# Fitting a nanobody to an SMI1/KNR4 family protein

The site on this target, an SMI1/KNR4 family protein from Enterobacterales, poses a mixed chemical problem. Its helices expose nonpolar side chains right beside charged residues and polar loops, so a binder must cover greasy surface without burying polar groups unpartnered. Every structure and outcome here is computed, and none is measured.

Target sequence: MGRIFFVDFYLSNNGGYFSNGAFFYRDKILSRTPDDYSLLEIEGFYFIEGESCFESEYLLSINEVLSRRVRYSQFIKDFAKEHIPFAVDAGDNDYWINTNTGEIKYIRRDLEDQVIEVAPTFYDFCINIEPGRRV

Starting nanobody: QVQLVESGGGLVQAGGSLRLSCAASGSLDYVILMGWYRQAPGKQRELVAAIFLESIIYYADSVKGRFTLSRDNAKNTVYLQMNSLKPEDTAVYYCNVQAGGSYWGQGTQVTVSS

In silico complex, binder last:
């Protein structure tokens, strides 16, 4: 359930925001010892352009985000050759999918060279999302 | 900045074939999608066929088995081979490339007469 599931998801559910937030337990997805990234949040999913003739300034596309992210970081320019950003948290930190493997990663904007492994597939990422906010 | 040049549209009788071409200028980095949309008069633009993430090819149900999408990476060009054309395929066809930005061709008219 990797890259094909990602494409099918976006063809059916193109972007959006969680009105009451969302979160997941990264350490349980990866069966890891808890660390500073064990509980992560999601604000929303970026969208793929092309199906709408109207755009809101409050909606960001994957392409718009990608173009913004690669301008200011050589690490991100190189990283983006194999990954695309698809989701974001409230701190403007992005979730990325590896376009070859389907693995899910997270990068804080202030620590761009620290890639955090999140999930082995987009399916594993999605089924572990819980609505609401947690501490 | 990416510029797209579309070609290959025109008038054809039902059952006929056309090959659309879309050539992208310059280097394409960060490619998410290369493909074709179409818009018939009074209709919303719909996705016809696309290559996602450089390898996953999608076809709309209405064109599966009749249309074939292919890409020439050396020329940064995508092709849409349209066979067994039907009057309902009549539309303006737009090339779209999403690669660090979203770029659209000017559109090419395809008209299929009965």
């Amino acid at each position: 359930m990797g890259r094909i599931f990602f494409v099918d998801f976006y063809l059916s559910n193109n972007g959006g925001y969680f009105s009451n937030g969302a979160f997941f337990y990264r350490d349980k997805i990866l069966s890891r010892t808890p660390d500073d990234y064990s509980l992560l949040e999601i604000e929303g999913f970026y969208f793929i352009e092309g199906e709408s003739c109207f755009e809101s300034e409050y909606l960001l596309s994957i392409n718009e985000v990608l173009s913004r992210r690669v301008r200011y970081s050589q690490f991100i320019k190189d990283f983006a050759k194999e990954h695309i950003p698809f989701a974001v948290d409230a701190g403007d930190n992005d979730y990325w999918i590896n376009t070859n493997t389907g693995e899910i990663k997270y990068i804080r904007r202030d620590l761009e060279d620290q890639v955090i492994e999140v999930a082995p597939t987009f399916y594993d990422f999605c089924i572990n999302i819980e609505p609401g906010r947690r501490v | 900045q990416v510029q797209l040049v579309e070609s290959g549209g025109g008038l054809v009788q039902a059952g006929g074939s056309l090959r659309l071409s879309c050539a992208a200028s310059g280097s394409l980095d960060y490619v998410i999608l290369m493909g074709w949309y179409r818009q018939a008069p009074g209709k919303q633009r719909e996705l016809v066929a696309a290559i996602f993430l450089e390898s996953i090819i999608y076809y709309a149900d209405s064109v599966k088995g009749r249309f074939t999408l292919s890409r020439d990476n050396a020329k940064n060009t995508v092709y849409l081979q349209m066979n067994s054309l039907k009057p309902e395929d009549t539309a303006v066809y737009y090339c779209n490339v999403q690669a660090g930005g979203s770029y659209w061709g000017q559109g090419t008219q395809v008209t299929v007469s009965s």

Numbering runs sequentially along each chain and follows no antibody scheme. All edits are to the binder, and each round starts from the running best.

Initially, the binder's CDR1 residues Tyr30 and Ile32 meet the patch around target Leu66, while CDR2 lies along the helix carrying target Arg3, Val7 and Leu11. CDR3 hydrogen-bonds to target Glu49 and Asn63, and the framework touches target Gly50.

## Round 1

The combination p.Tyr30Trp+p.Ile32Phe+p.Leu53Gly+p.Tyr58Phe ranks far worse than the start. It enlarges both CDR1 side chains at target Leu66, removes the CDR2 leucine covering target Phe6 and Val7, and drops a hydroxyl near target Leu11. No reliable placement emerges, so the new contacts are unknown and no single edit can be blamed.

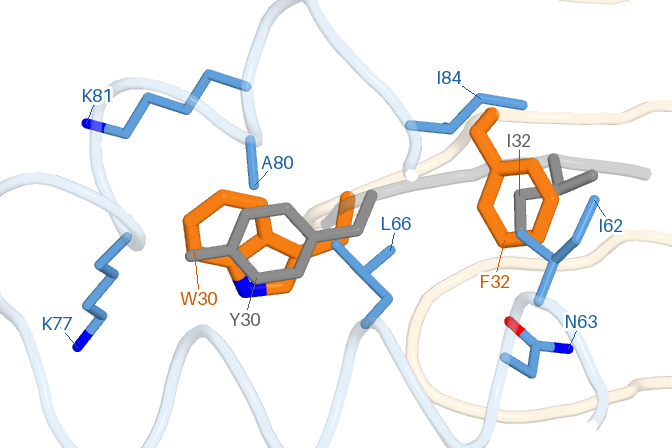
Close-up of p.Tyr30Trp+p.Ile32Phe, with old side chains gray, new ones orange, and target residues including Leu66, Lys81 and Ile84 blue. Throughout, dashed lines are the polar contacts of just the one model drawn; a bond that most other predictions lack is treated as absent in the text.

## Round 2

In CDR3, p.Ser102Asn is predicted to be harmless, ranking about level with the start. Asparagine touches and hydrogen-bonds to target Glu49 just as serine does, suggesting that either small polar side chain serves. The start remains the running best.

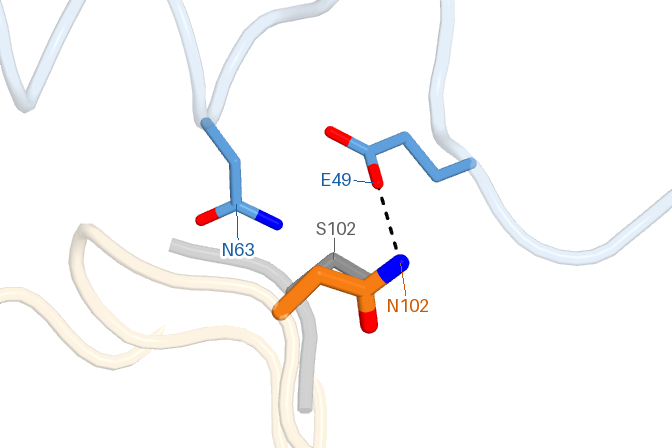
The p.Ser102Asn edit beside target Glu49 and Asn63.

## Round 3

The pair p.Glu54Lys+p.Ser102Asn ranks better and becomes the running best. In CDR2, Glu54 has no steady partner, whereas Lys54 rests against target Thr99 and hydrogen-bonds to it and to the backbone of target Lys81. Asn102 again engages target Glu49. Since that edit is neutral alone, the gain probably comes from lysine, which can donate hydrogen bonds where glutamate cannot.

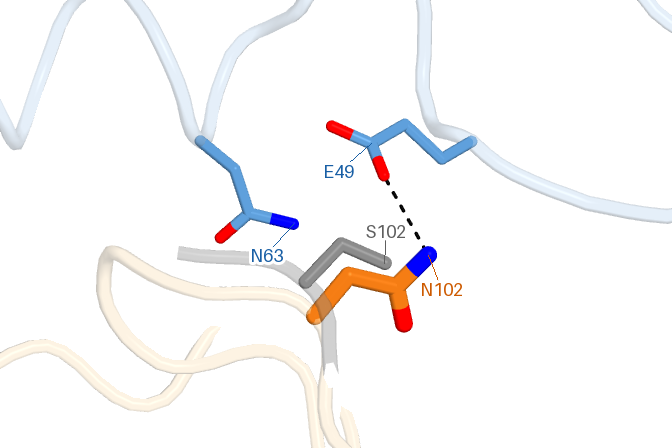
The p.Ser102Asn edit in this pair, with target Glu49 and Asn63.

## Round 4

On its own, p.Tyr30Trp is predicted to be harmful and is dropped. Tryptophan keeps tyrosine's contacts with target Val70, Ala80, Lys81 and the Lys77 backbone, and also reaches target Leu66. However, binder Gln98 loses its hydrogen bond to target Asn63, so the larger CDR1 ring may nudge the binder out of register.

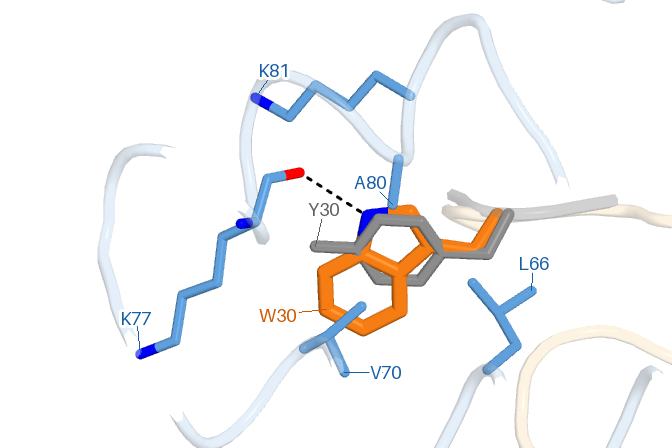
The p.Tyr30Trp edit among target Leu66, Val70, Lys77, Ala80 and Lys81.

## Round 5

The CDR3 edit p.Gly100Ile is predicted to be helpful and is carried forward. Glycine's backbone hydrogen bond to target Asn63 gives way to side-chain packing against target Leu66 and Ser67. Covering this helix apparently outweighs the losses, which include hydrogen bonds from binder Lys54 and Gln98.

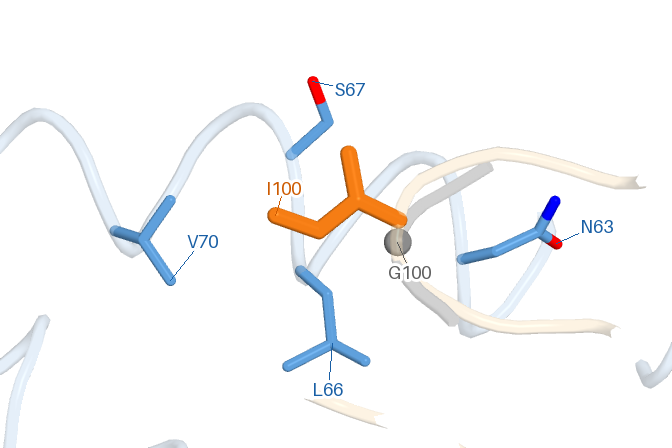
The p.Gly100Ile edit with target Asn63, Leu66, Ser67 and Val70.

## Round 6

With p.Asp29Glu+p.Phe52Leu+p.Ile100Leu+p.Gly101Gln, the design ranks better, and all four edits are kept. Leu100 retains target Leu66 and Ser67 and extends to target Val70. In CDR2, Leu52 takes over phenylalanine's contact with target Val7. Position 29 in CDR1 still lacks a steady partner, and position 101 still only grazes target Asn63. A better fit of the leucines is plausible, but no edit is isolated.

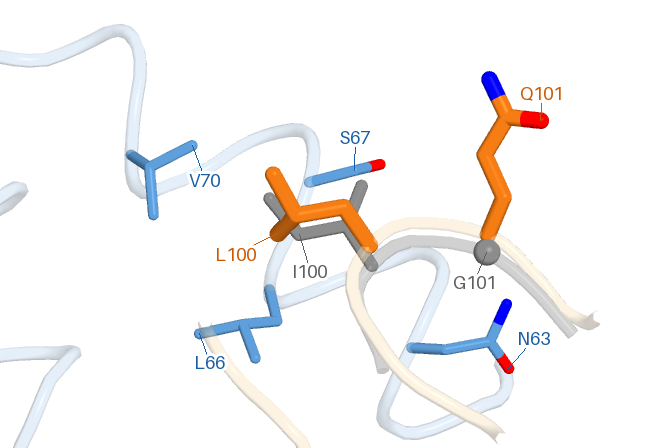
The p.Ile100Leu+p.Gly101Gln edits near target Asn63, Leu66, Ser67 and Val70.

## Round 7

Together, p.Leu53Phe+p.Asn102Tyr rank far worse. Leu53 sits among target Arg3, Phe6, Val7, Ile97 and Thr99. Phenylalanine trades target Val7 for Ile84 and loses the binder backbone's hydrogen bond to target Arg3, while binder Lys54 also sheds contacts. Tyr102, replacing a now loosely engaged asparagine, gains hydrogen bonds to target Glu49, Ser61 and Asn63. Crowding in CDR2 may outweigh these, though either edit could be responsible.

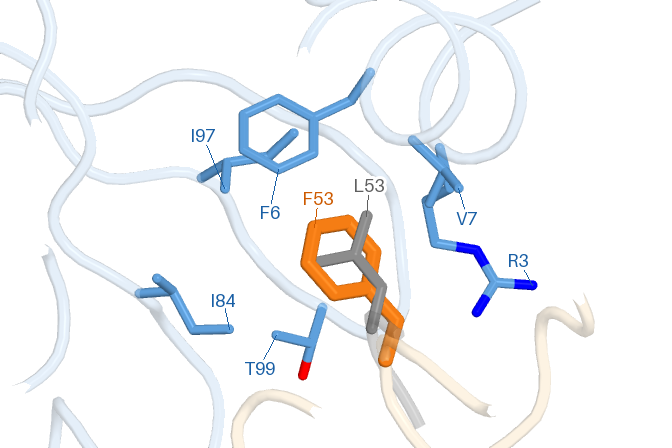
The p.Leu53Phe edit among target Arg3, Phe6, Val7, Ile84, Ile97 and Thr99.

## Round 8

The pair p.Lys54Pro+p.Gln98Asn is predicted to be very harmful. Proline forfeits lysine's hydrogen bonds to target Thr99 and Asn100, and the backbone of binder Leu53 releases target Arg3. In CDR3, Asn98 keeps glutamine's bond to the target Glu49 backbone and adds one to target Asn63. The losses point toward proline, whose ring restricts loop shape.

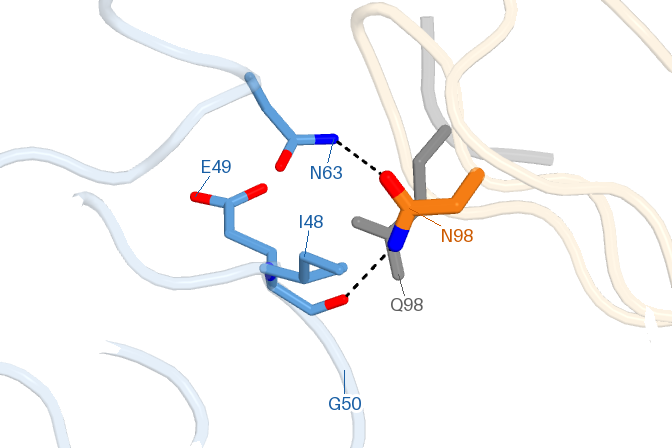
The p.Gln98Asn edit beside target Ile48, Glu49, Gly50 and Asn63.

## Round 9

A better ranking follows p.Tyr58Trp+p.Gln98Asn, making this the running best. Trp58 in CDR2 covers target Val7 and Leu11 as tyrosine does, but with a broader ring. Asn98 holds the target Glu49 backbone and settles against target Asn63, while binder Asn102 gains a bond to that same backbone. The credit cannot be divided, although the result strengthens the suspicion against proline in round 8.

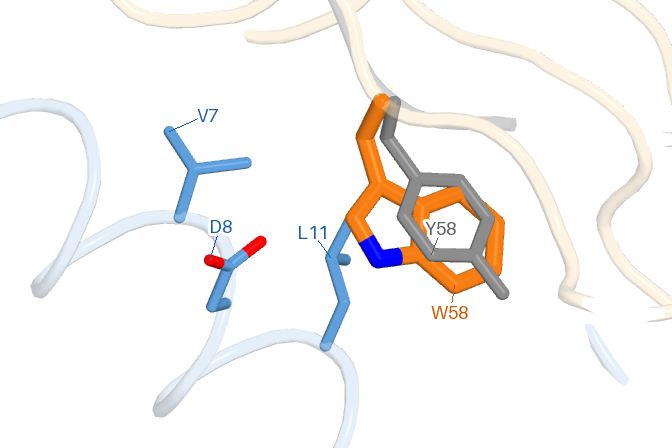
The p.Tyr58Trp edit with target Val7, Asp8 and Leu11.

## Round 10

The variant p.Leu53Ile+p.Leu100Gln ranks far worse. Ile53 keeps most of leucine's partners but misses target Ile97. Gln100 abandons target Leu66, Ser67 and Val70 and merely brushes target Asn63. A polar amide probably suits that largely nonpolar patch poorly, though altered branching at position 53 may also matter.

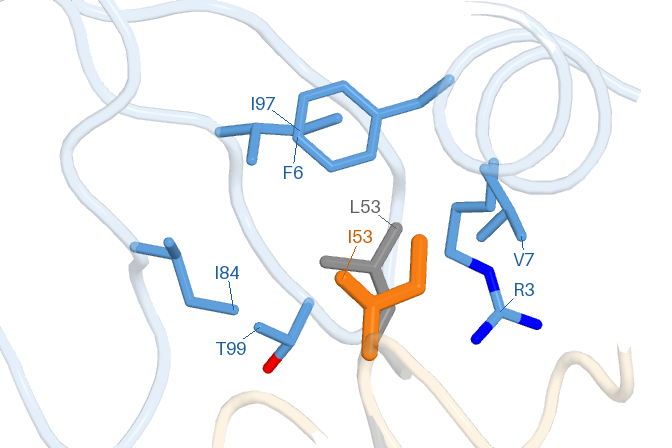
The p.Leu53Ile edit with target residues including Phe6, Val7 and Ile97.

## Round 11

The set p.Tyr30Asp+p.Ile32Leu+p.Leu33Met+p.Leu52Tyr is predicted to be strongly harmful. In the running best, Tyr30 covers target Val70 and Ala80, Ile32 meets target Ile62 and Leu66, Leu33 skims target Ile48, and Leu52 touches target Val7 and Leu11. The variant has no dependable modelled position. Swapping a packed ring for a short acid looks costly, but the other edits may contribute.

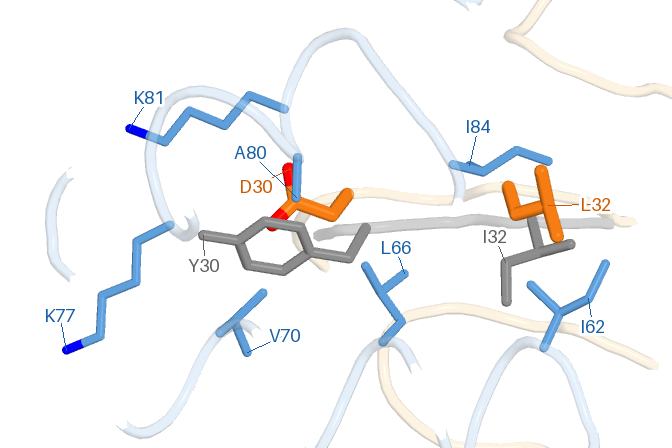
The p.Tyr30Asp+p.Ile32Leu edits laid onto the earlier design's pose, near target Leu66, Val70 and Ile84.

## Round 12

The ranking is essentially unchanged by p.Ala99Leu, which is not kept. Both side chains only graze target Asn63, so the added CDR3 bulk seems to find nothing to cover. Elsewhere, binder Glu29 gains a salt bridge to target Lys81, and binder Asn98 loses its bond to target Glu49.

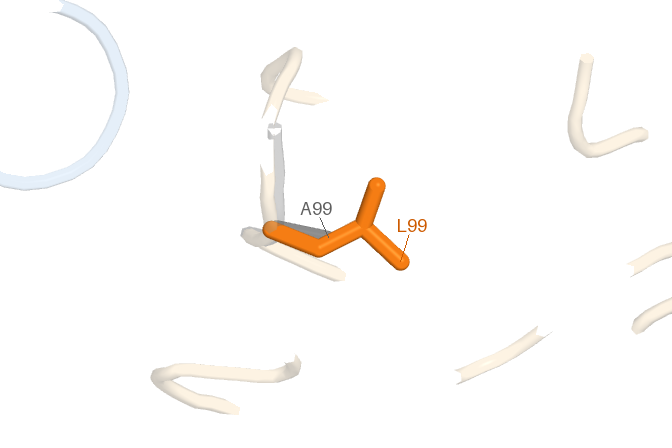
The p.Ala99Leu edit, with no target residue close enough to draw.

## Round 13

The single edit p.Ile32Arg ranks far worse. Isoleucine nestles against target Ile62, Asn63, Leu66 and Ile84, whereas the arginine variant cannot be placed with confidence. The likely reason is that this mostly hydrophobic spot cannot accommodate a long, charged side chain.

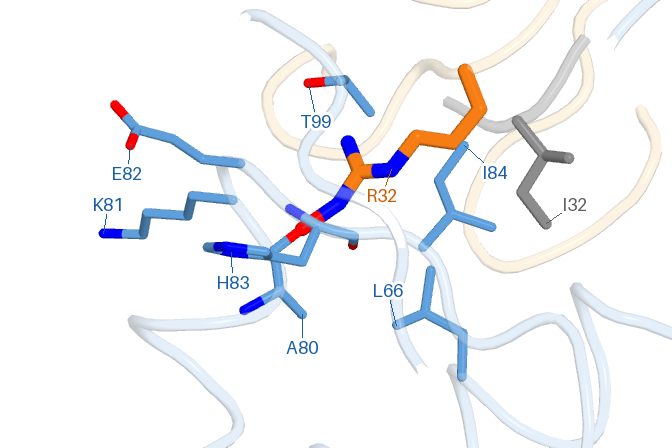
The p.Ile32Arg edit with target residues including Leu66, Glu82 and Ile84.

## Round 14

Combined, p.Lys54Leu+p.Ile56Leu+p.Trp58Phe+p.Asn98Arg are predicted to be very harmful. They remove the charge that now pairs Lys54 with target Glu82, reshape the CDR2 side chains on target Val7, and put a long cation where Asn98 meets target Glu49 and Asn63. The resulting complex is too uncertain for contacts to identify a cause.

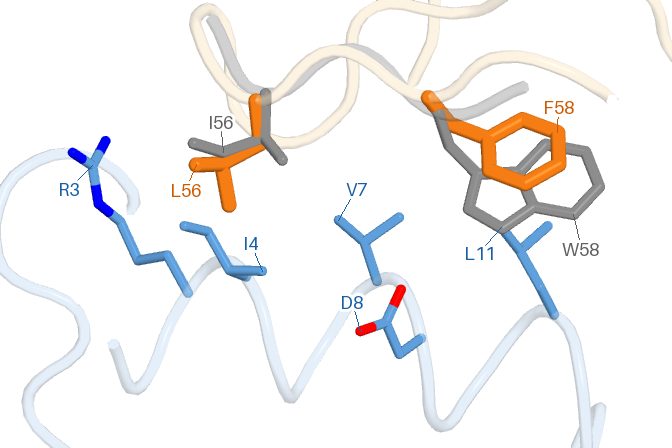
The p.Ile56Leu+p.Trp58Phe edits along target Arg3, Ile4, Val7, Asp8 and Leu11.

## Round 15

With p.Ile56Glu+p.Asn98Leu, the design ranks far worse. Glu56 forms a salt bridge with target Arg3 but gives up isoleucine's packing against target Ile4 and Val7. Leu98 touches target Ile48 in place of Glu49 and Asn63, and binder framework residues Tyr37 and Arg45 detach from the loop around target Gly50. The new charge pair apparently cannot repay these losses.

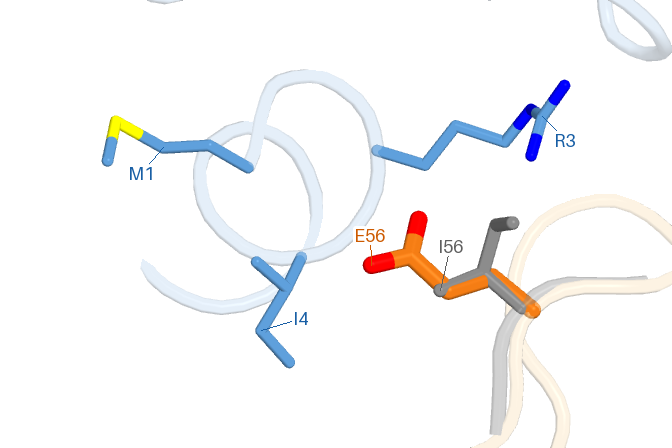
The p.Ile56Glu edit near target Met1, Arg3 and Ile4, with the old binder laid onto the new pose.

## Round 16

The CDR2 pair p.Leu52Tyr+p.Leu53Gly is predicted to be severely harmful. Glycine loses Leu53's packing and its backbone bond to target Arg3, scarcely reaching target Thr99. Tyr52 leaves target Leu11 for Phe6, Ile84 and Thr99, seemingly moving toward the vacancy. The framework again loses the target Gly50 loop, suggesting that the whole binder shifts.

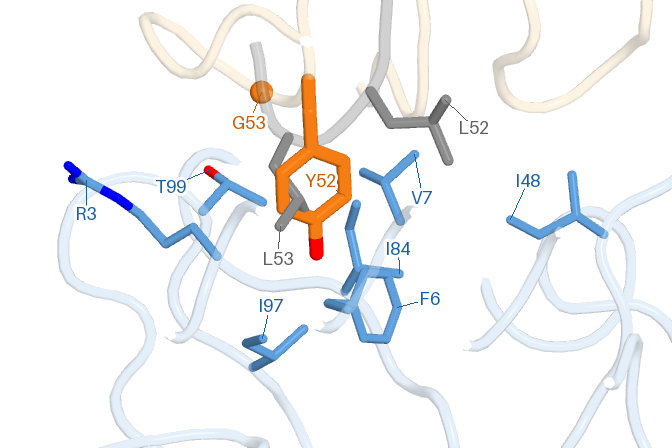
The p.Leu52Tyr+p.Leu53Gly edits with target residues including Phe6, Val7, Ile84 and Thr99.

## Round 17

A far worse ranking follows p.Tyr30Gly+p.Leu53Arg. Glycine removes the ring lying against target Val70, Lys77, Ala80 and Lys81, while arginine brings charge to the position facing target Phe6, Val7 and Ile97. Either could be damaging, and no trustworthy arrangement of the complex is available to distinguish them.

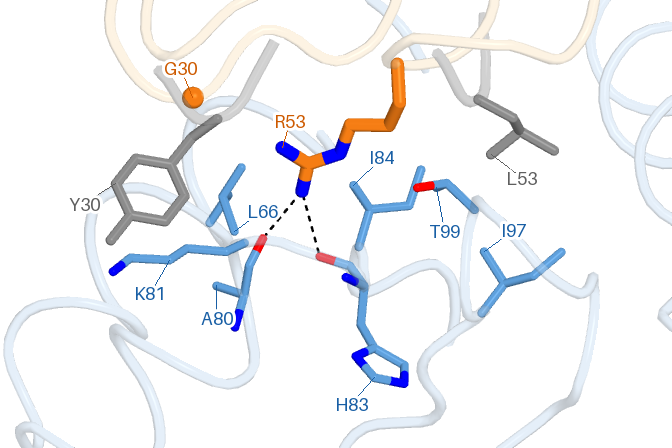
The p.Tyr30Gly+p.Leu53Arg edits with target residues including Ala80, Lys81, Ile84 and Ile97.

## Round 18

Restoring two starting residues with p.Leu52Phe+p.Asn98Gln ranks worse. Phe52 keeps target Val7 and Leu11 and adds target Phe6, Tyr10, Ile48 and Ile84. Gln98 still bonds to the target Glu49 backbone but leaves target Asn63, and binder Asn102 loses its hydrogen bond. The wider aromatic contact may come at the expense of CDR3's fit, though the two effects are not separated.

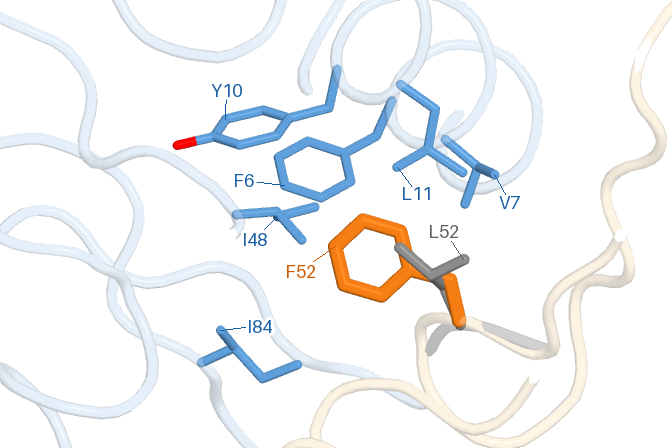
The p.Leu52Phe edit among target Phe6, Val7, Tyr10, Leu11, Ile48 and Ile84.

## The final design and what the target wants

The overall best is the design from round 9, which ranks far better than the start and has a confidently predicted interface. It carries p.Asp29Glu+p.Phe52Leu+p.Glu54Lys+p.Tyr58Trp+p.Gln98Asn+p.Gly100Leu+p.Gly101Gln+p.Ser102Asn.

Final nanobody: QVQLVESGGGLVQAGGSLRLSCAASGSLEYVILMGWYRQAPGKQRELVAAILLKSIIWYADSVKGRFTLSRDNAKNTVYLQMNSLKPEDTAVYYCNVNALQNYWGQGTQVTVSS

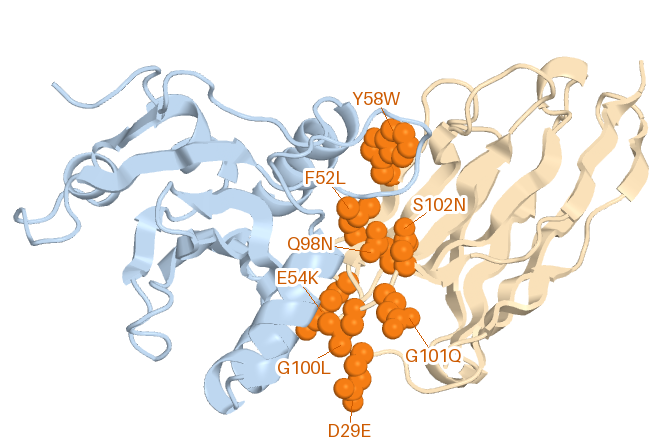
The whole final complex, with the target pale blue, the binder pale orange, and side chains that differ from the start as orange spheres.

The predictions favor closely fitted nonpolar side chains over the target's helices. Binder Tyr30, Ile32 and Leu100 cover the patch around target Leu66, Val70 and Ile84. Single edits give the clearest evidence here: tyrosine over tryptophan at 30, isoleucine over arginine at 32, and an aliphatic side chain over glycine at 100. Around target Val7, the favored binder set is Leu52, Leu53, Ile56 and Trp58, although this rests on combined edits.

At the polar margins, the predictions favor binder Lys54 near target Glu82 and Thr99, and short hydrogen-bonding side chains at binder positions 98 and 102 beside target Glu49, with the framework still seated on the target Gly50 loop. Binder positions 29, 99 and 101 contribute little direct contact.

The predictions disfavor designs that put charge or glycine at the nonpolar positions, or proline at binder position 54. They also caution against bulk for its own sake, since a larger ring can touch more of this target while the design ranks worse.